Side-chain changes in a minibinder against an archaeal DUF3227 protein

The starting design is an 80-residue, three-helix minibinder set against a DUF3227 domain-containing protein from Archaea. All structures and binding outcomes here are computed estimates, and none has been measured.

Target sequence: MGKIIFRMTAEVIGSPKEFVEKTMKKVFEKLNDDNDVKIISTKEFDSQKMENEKFWSTFSEVEVEVDNFKKVLDVCYDYTPSSLEILEPAGLTLDSDDVAEFLNDFLAKLHKYGAVMKKMQAENIYMMKKLKGEIN

Starting design: PSREEMLERIVELFEELDVTARRFKANLPPALSGAENQRLMDALFRFLENAQLMAEDPDFDGDMLLQSGEDLIEVFEDLM

Here is the predicted structure of the unmutated complex.
């Protein structure tokens, strides 16, 4: 059969609570719209305020059936689950070619977010210089 | 830590992850077991989730991103 069933934990963290709840609804809407994904089951959890008192967290456990491992990766890259478990087949082994492809996709994401972090750093440096000049 | 210090550490983390992931790719075992796959995927996607959250919400806790990135480096090194 070749089909894979996996469980992922979709976690949304943010502020305020309503943003977190709205974002989780968007996650399910997007997942339902994907014709290559079959949702087997879902379990949603109530939003909780995190220990830092600034952020809210919610999660859902979703069991999903897809045709192949590449689709498992595509879903995970799109939804960034906080945990992932391959349910069927048990003990799925990846050969080095599969791992290398996986790492290439990761490196692409790393570069994308790395550029965002560098932009944030540059903007922070600019704003700090502006504030110092305004105080002087 | 100041916002400037936090962002500097995050930028350095991403550079370290790039180096470490490329080393892991260059030194791959013939295959990863189910447990090794699980561990790698969990650490990797937790890091990517935190990176996405930091990118979308500047008030997001940068320490969560730093910790998940350091955890991922450890996994790469352990599997290498």

The binder's first helix lies along a long target helix, reaching from Leu103 to Asn124. The following loop makes backbone hydrogen bonds with the target's Leu94 and Ser96. The second helix covers the target's Tyr77, Phe102, Phe106 and Tyr113 and passes its strands near Glu11 and Leu84, while the third helix adds hydrophobic contacts. Each round alters the best design so far, called the reference, and is compared with it.

Round 1. With E8D+L72K on the binder, predicted affinity falls far below the reference. Binder Leu72, in the third helix, rests against the target's Phe106, whereas Glu8 in the first only grazes target Gln121. The variant cannot be placed reliably, so its contacts are unknown. Burying a charge beside an aromatic ring is a plausible cause, but neither change is tested alone.

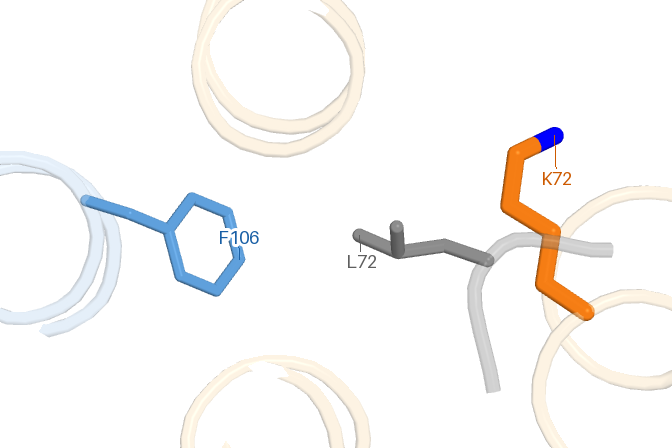
L72K is overlaid on the reference pose beside target Phe106, with the old side chain gray, the new one orange and the target blue. Here and below, any dashes link polar atoms that lie close in one sampled model; a bond that most other predictions lack is treated as absent in the text.

Round 2. Introduced into the reference, K25D+E49D produces no net change in predicted binding. At position 25 of the binder's first helix, aspartate keeps the contact with target Leu103 but loses the hydrogen bond to Asn104. In the second helix, Asp49 still touches target Thr80 and still places a negative charge near Glu11, so any repulsion probably remains.

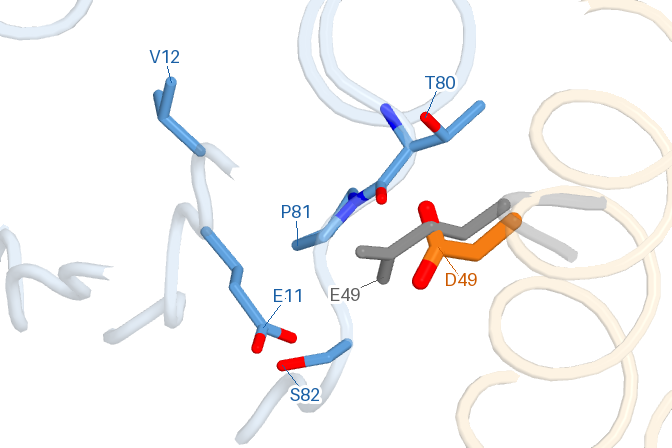
E49D is shown with target Glu11, Thr80 and Ser82.

Round 3. If D42T+D61Q is engineered into this binder, the target is expected to find it much the same partner. Binder Asp42, in the second helix, hydrogen-bonds to the backbone of target Leu84, which threonine only brushes. Loop position 61 makes no lasting contact either way. The lost bond may be dispensable, or offset by a new one between binder Arg22 and target His111.

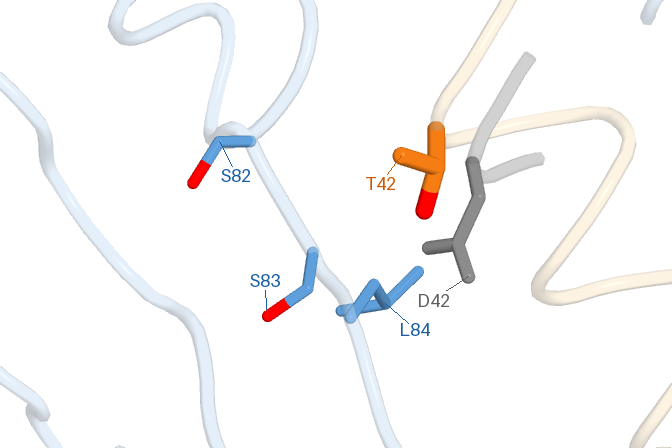
D42T is shown beside target Ser82, Ser83 and Leu84.

Round 4. With V11L+D42P, the modelled binder holds the target about as firmly. Leu11 in its first helix meets the target's Met117, Lys118 and Gln121, just as valine does. Proline gives up the hydrogen bond to target Leu84, again suggesting that little depends on that bond from position 42.

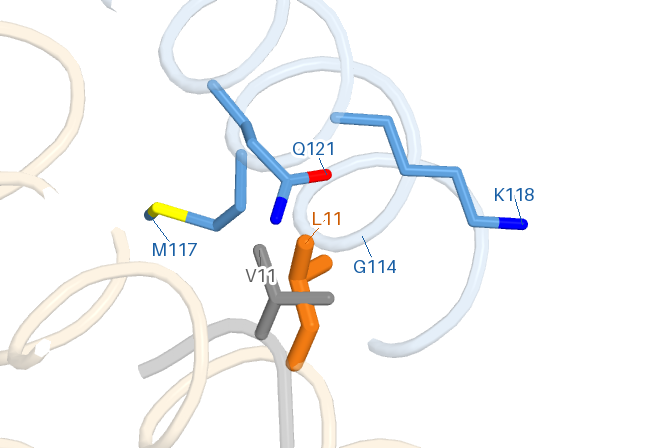
V11L is shown with target Met117, Lys118 and Gln121.

Round 5. Were the binder to take on E49R, the predicted result would be an improvement in binding. Binder Glu49 sits near the like-charged Glu11 of the target. Arginine instead lies against Glu11 and hydrogen-bonds to its backbone, while keeping the contact with target Thr80. The gain probably comes from replacing repulsion with attraction, which the aspartate of round 2 cannot do. E49R is carried forward.

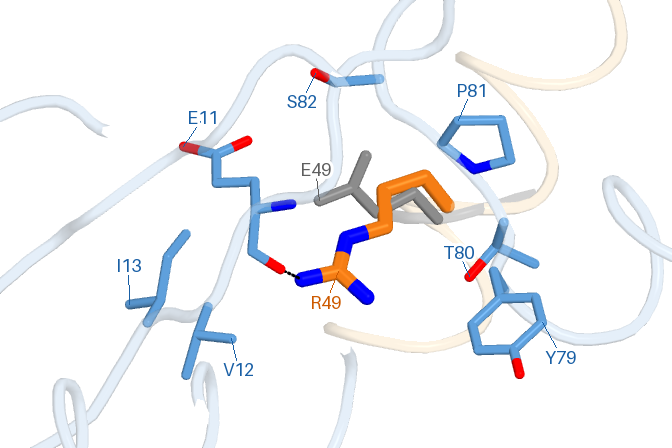
E49R is shown with target Glu11, Ile13 and Thr80.

Round 6. With V11I on the binder, computed affinity roughly matches the new reference. Isoleucine contacts the same target residues as valine: Met117, Lys118 and Gln121. As with leucine, the extra carbon seems to fit without reaching anything new.

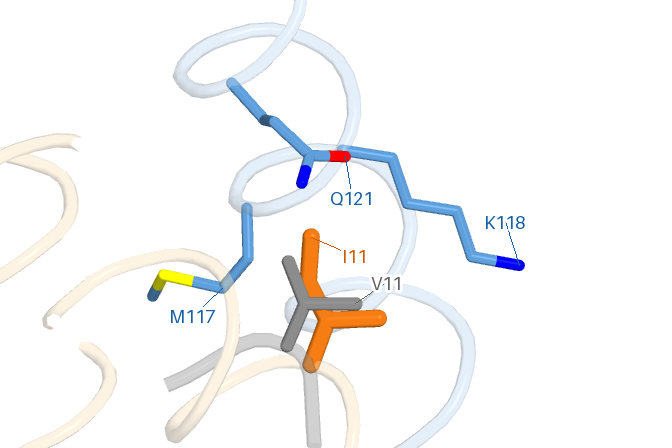
V11I is shown against target Met117, Lys118 and Gln121.

Round 7. Introduced into the reference, R9E+M54Y leaves predicted binding about level. Position 9 of the binder's first helix has no stable target contact with either charge. In the second helix, Tyr54 takes over methionine's contacts with target Met117 and Met120. Nearby, binder Leu48 loses touch with target Tyr113, and binder Leu65 with target Met117.

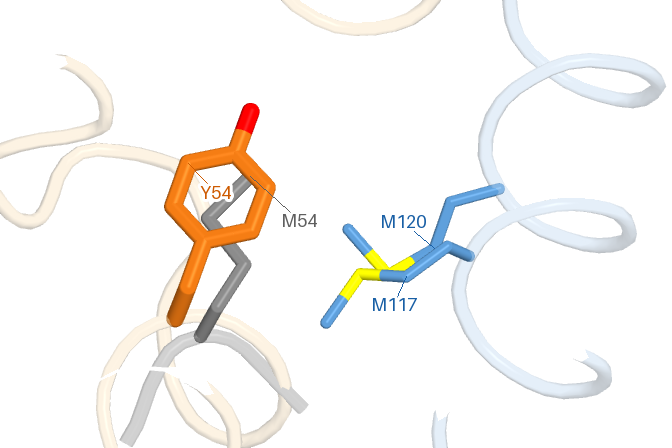
M54Y is shown beside target Met117 and Met120.

Round 8. If L7W+F14V is built into the first helix, the target is predicted to find the binder an essentially unchanged partner. Tryptophan adds target Met117 to leucine's contacts with Met120, Gln121 and Asn124. Valine keeps target Leu110 and Gly114 but loses phenylalanine's reach to Tyr113 and Met117. A gain and a loss may cancel, or both may be small.

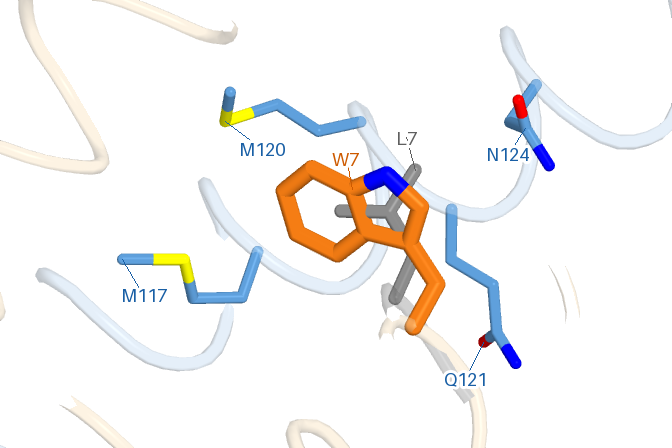
L7W is shown with target Met117, Met120, Gln121 and Asn124.

Round 9. With S33A, the binder is computed to hold the target about as firmly. Serine and alanine alike only skim the target's Leu92 and Thr93 from this loop position, so the hydroxyl appears to contribute little.

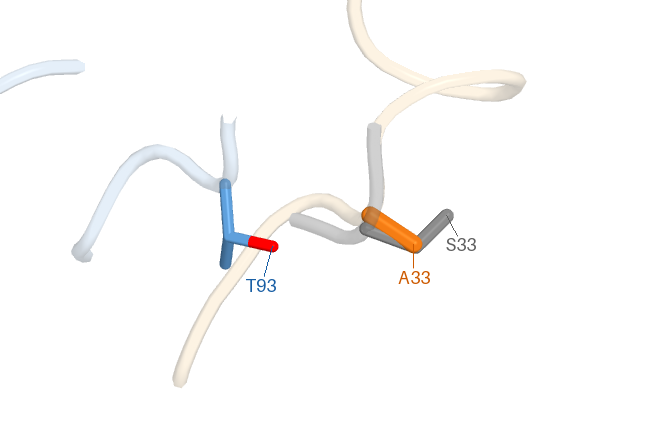
S33A is shown near target Thr93.

Round 10. Were the binder to take on E15Q+A55F, no real change in binding would be expected. First-helix position 15 stays at the fringe of target Lys118. At second-helix position 55, alanine touches target Tyr113, and phenylalanine also reaches Val116, Met117 and Met120. The contacts do not explain why this wider coverage earns nothing.

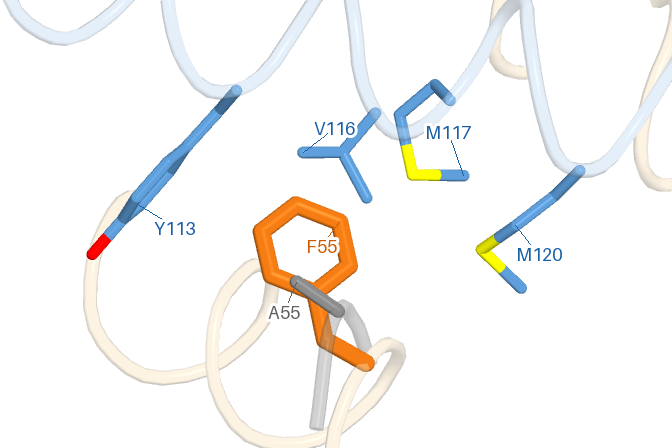
A55F is shown with target Tyr113, Val116, Met117 and Met120.

Round 11. With A55R on the binder, predicted affinity stays close to the reference. Arginine trades the contact with target Tyr113 for Val116 and comes near the like-charged Lys112. Its flexibility may let the charge remain in water, limiting the penalty.

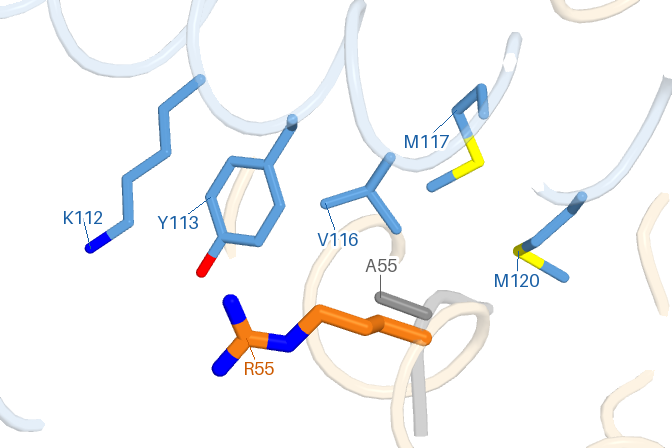
A55R is shown with target Lys112, Tyr113 and Val116.

Round 12. Introduced into the reference, K25L+P30N produces no net change in modelled binding. Binder Leu25 keeps lysine's contacts with target Ala100 and Leu103 but cannot hydrogen-bond to Asn104, a loss also tolerated in round 2. Loop position 30 retains its bond to target Ser96, presumably because only backbone atoms are involved.

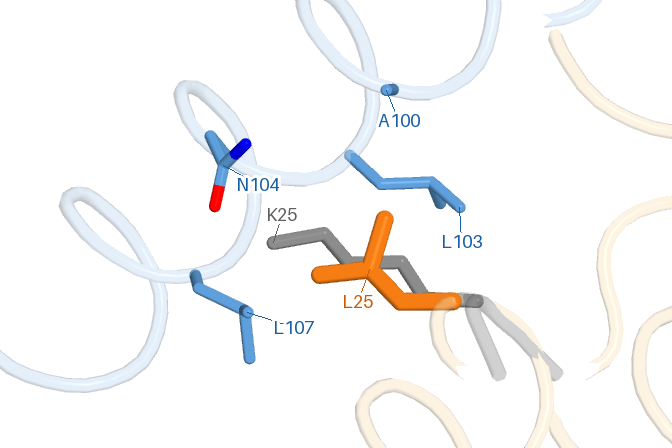
K25L is shown with target Ala100, Leu103 and Asn104.

Round 13. If F47I is engineered into the second helix, the target is expected to find the binder a comparable partner. Phenylalanine touches target Phe106 and Leu110, while isoleucine reaches only Phe106. Binder Ala21 and Phe76 also lose contact with Phe106. Even so, a smaller hydrophobic side chain seems sufficient here.

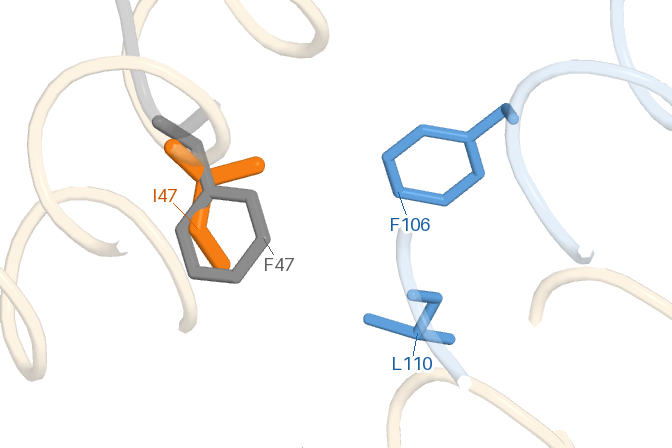
F47I is shown beside target Phe106 and Leu110.

Round 14. With L48R, the binder is predicted to hold the target less firmly. Leu48, in its second helix, nestles among target Tyr77, Phe106, Lys109 and Tyr113. Arginine hydrogen-bonds to the backbone of target Cys76, but forfeits that packing and brings a positive charge near Lys109. Binder Leu40 and Phe45 also lose contacts with target rings. The new bond probably cannot repay the repulsion and the disturbed hydrophobic pocket.

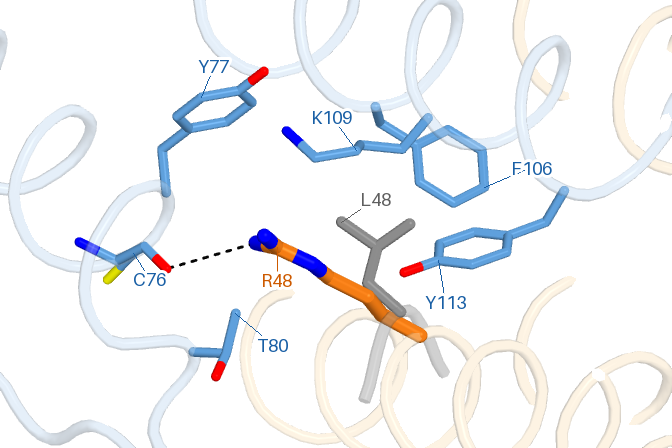
L48R is shown among target Cys76, Tyr77, Phe106, Lys109 and Tyr113.

Round 15. Were the binder to take on N37A+Q52E, computed binding would be about the same. In its second helix, Ala37 still touches target Leu94 but lacks asparagine's hydrogen bond to the Leu92 backbone. A new backbone bond from binder Gly34 to that residue may compensate. Binder Glu52 preserves glutamine's hydrogen bond to target Thr80 and its contact with Tyr113.

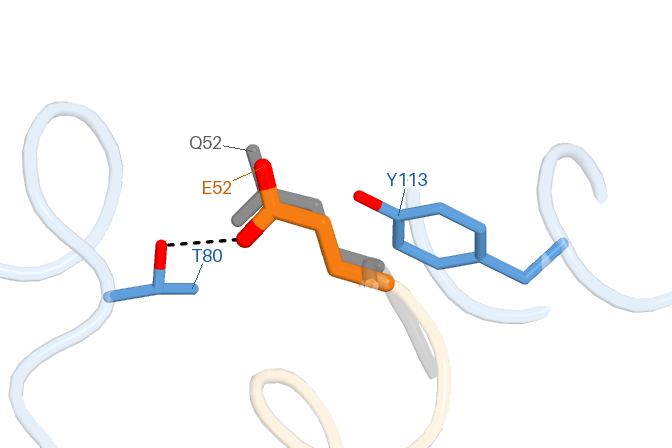
Q52E is shown with target Thr80 and Tyr113.

Round 16. With Q38K+D57N on the binder, predicted affinity rises above the reference. In the second helix, Lys38 keeps glutamine's hydrogen bond to the target's Leu84 backbone but drops the bond to Ile86 and the contact with Glu85. Loop position 57 touches target Phe55 before and after. Other contacts are lost too, so contacts do not explain the gain. Both changes make the binder less negative, which might suit acidic target residues such as Glu85, but neither is isolated. Both are carried forward.

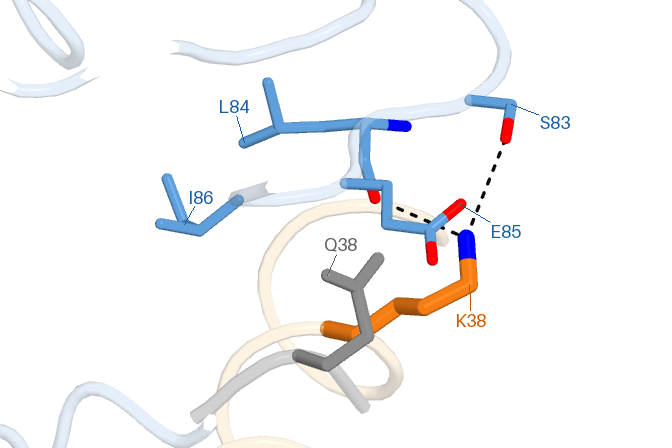
Q38K is shown with target Ser83, Leu84, Glu85 and Ile86.

Round 17. Introduced into the reference, R49K+M54Y produces a gain in predicted binding. Binder Lys49 loses arginine's salt bridge with target Glu11 but keeps the packing and backbone hydrogen bond there, and it also touches and hydrogen-bonds to Thr80. Binder Tyr54 spans target Met117 and Met120, where methionine in this reference reaches only Met117. M54Y brings no gain in round 7, but its background and companion change differ there, so either change or both could be responsible. Both are kept.

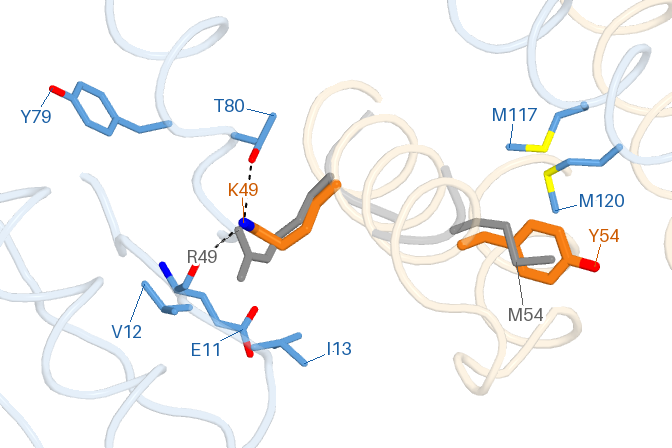
R49K+M54Y is shown with target Glu11, Thr80, Met117 and Met120.

The best design overall is that of round 17, which differs from the start by Q38K+E49K+M54Y+D57N. It is predicted to bind far better than the start, and its interface is modelled with confidence.

Final design: PSREEMLERIVELFEELDVTARRFKANLPPALSGAENKRLMDALFRFLKNAQLYAENPDFDGDMLLQSGEDLIEVFEDLM

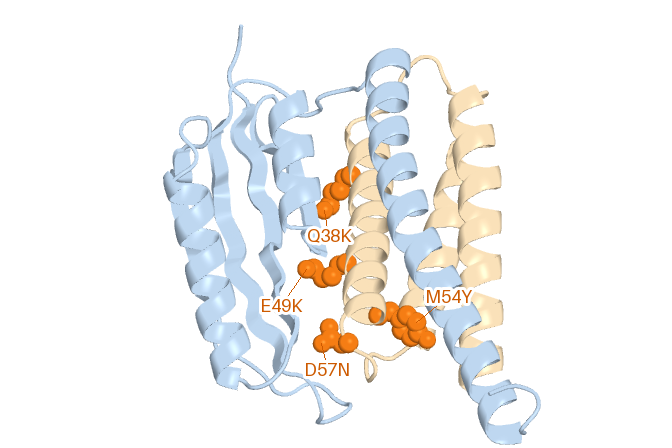
The final complex is shown with the target pale blue, the binder pale orange and the side chains that differ from the start as orange spheres.

Against this target, the predictions favor a hydrophobic center, with binder Met41, Leu44, Phe45, Leu48 and Leu72 covering the patch around target Tyr77, Phe102 and Phe106. They disfavor arginine at binder position 48 and probably lysine at 72. Positions 41, 44 and 45 are never varied, so their role is inferred from contacts alone, as is that of the loop's backbone bonds to target Leu94 and Ser96. Along the target's long helix, binder positions 7, 11, 14, 47 and 54 accept more than one hydrophobic or aromatic side chain, and extra bulk is no dependable gain there or at 55.

Beside the target's strands, the predictions favor a long, positive hydrogen-bond donor at binder position 49, facing Glu11 and Thr80, and argue against an acidic one. On the binder they also favor Lys38 together with Asn57, and Lys49 together with Tyr54, while the side-chain hydrogen bonds from positions 25, 37 and 42 appear replaceable. The favored binder puts positive charge beside the target's acidic strand residues and keeps it out of the aromatic center.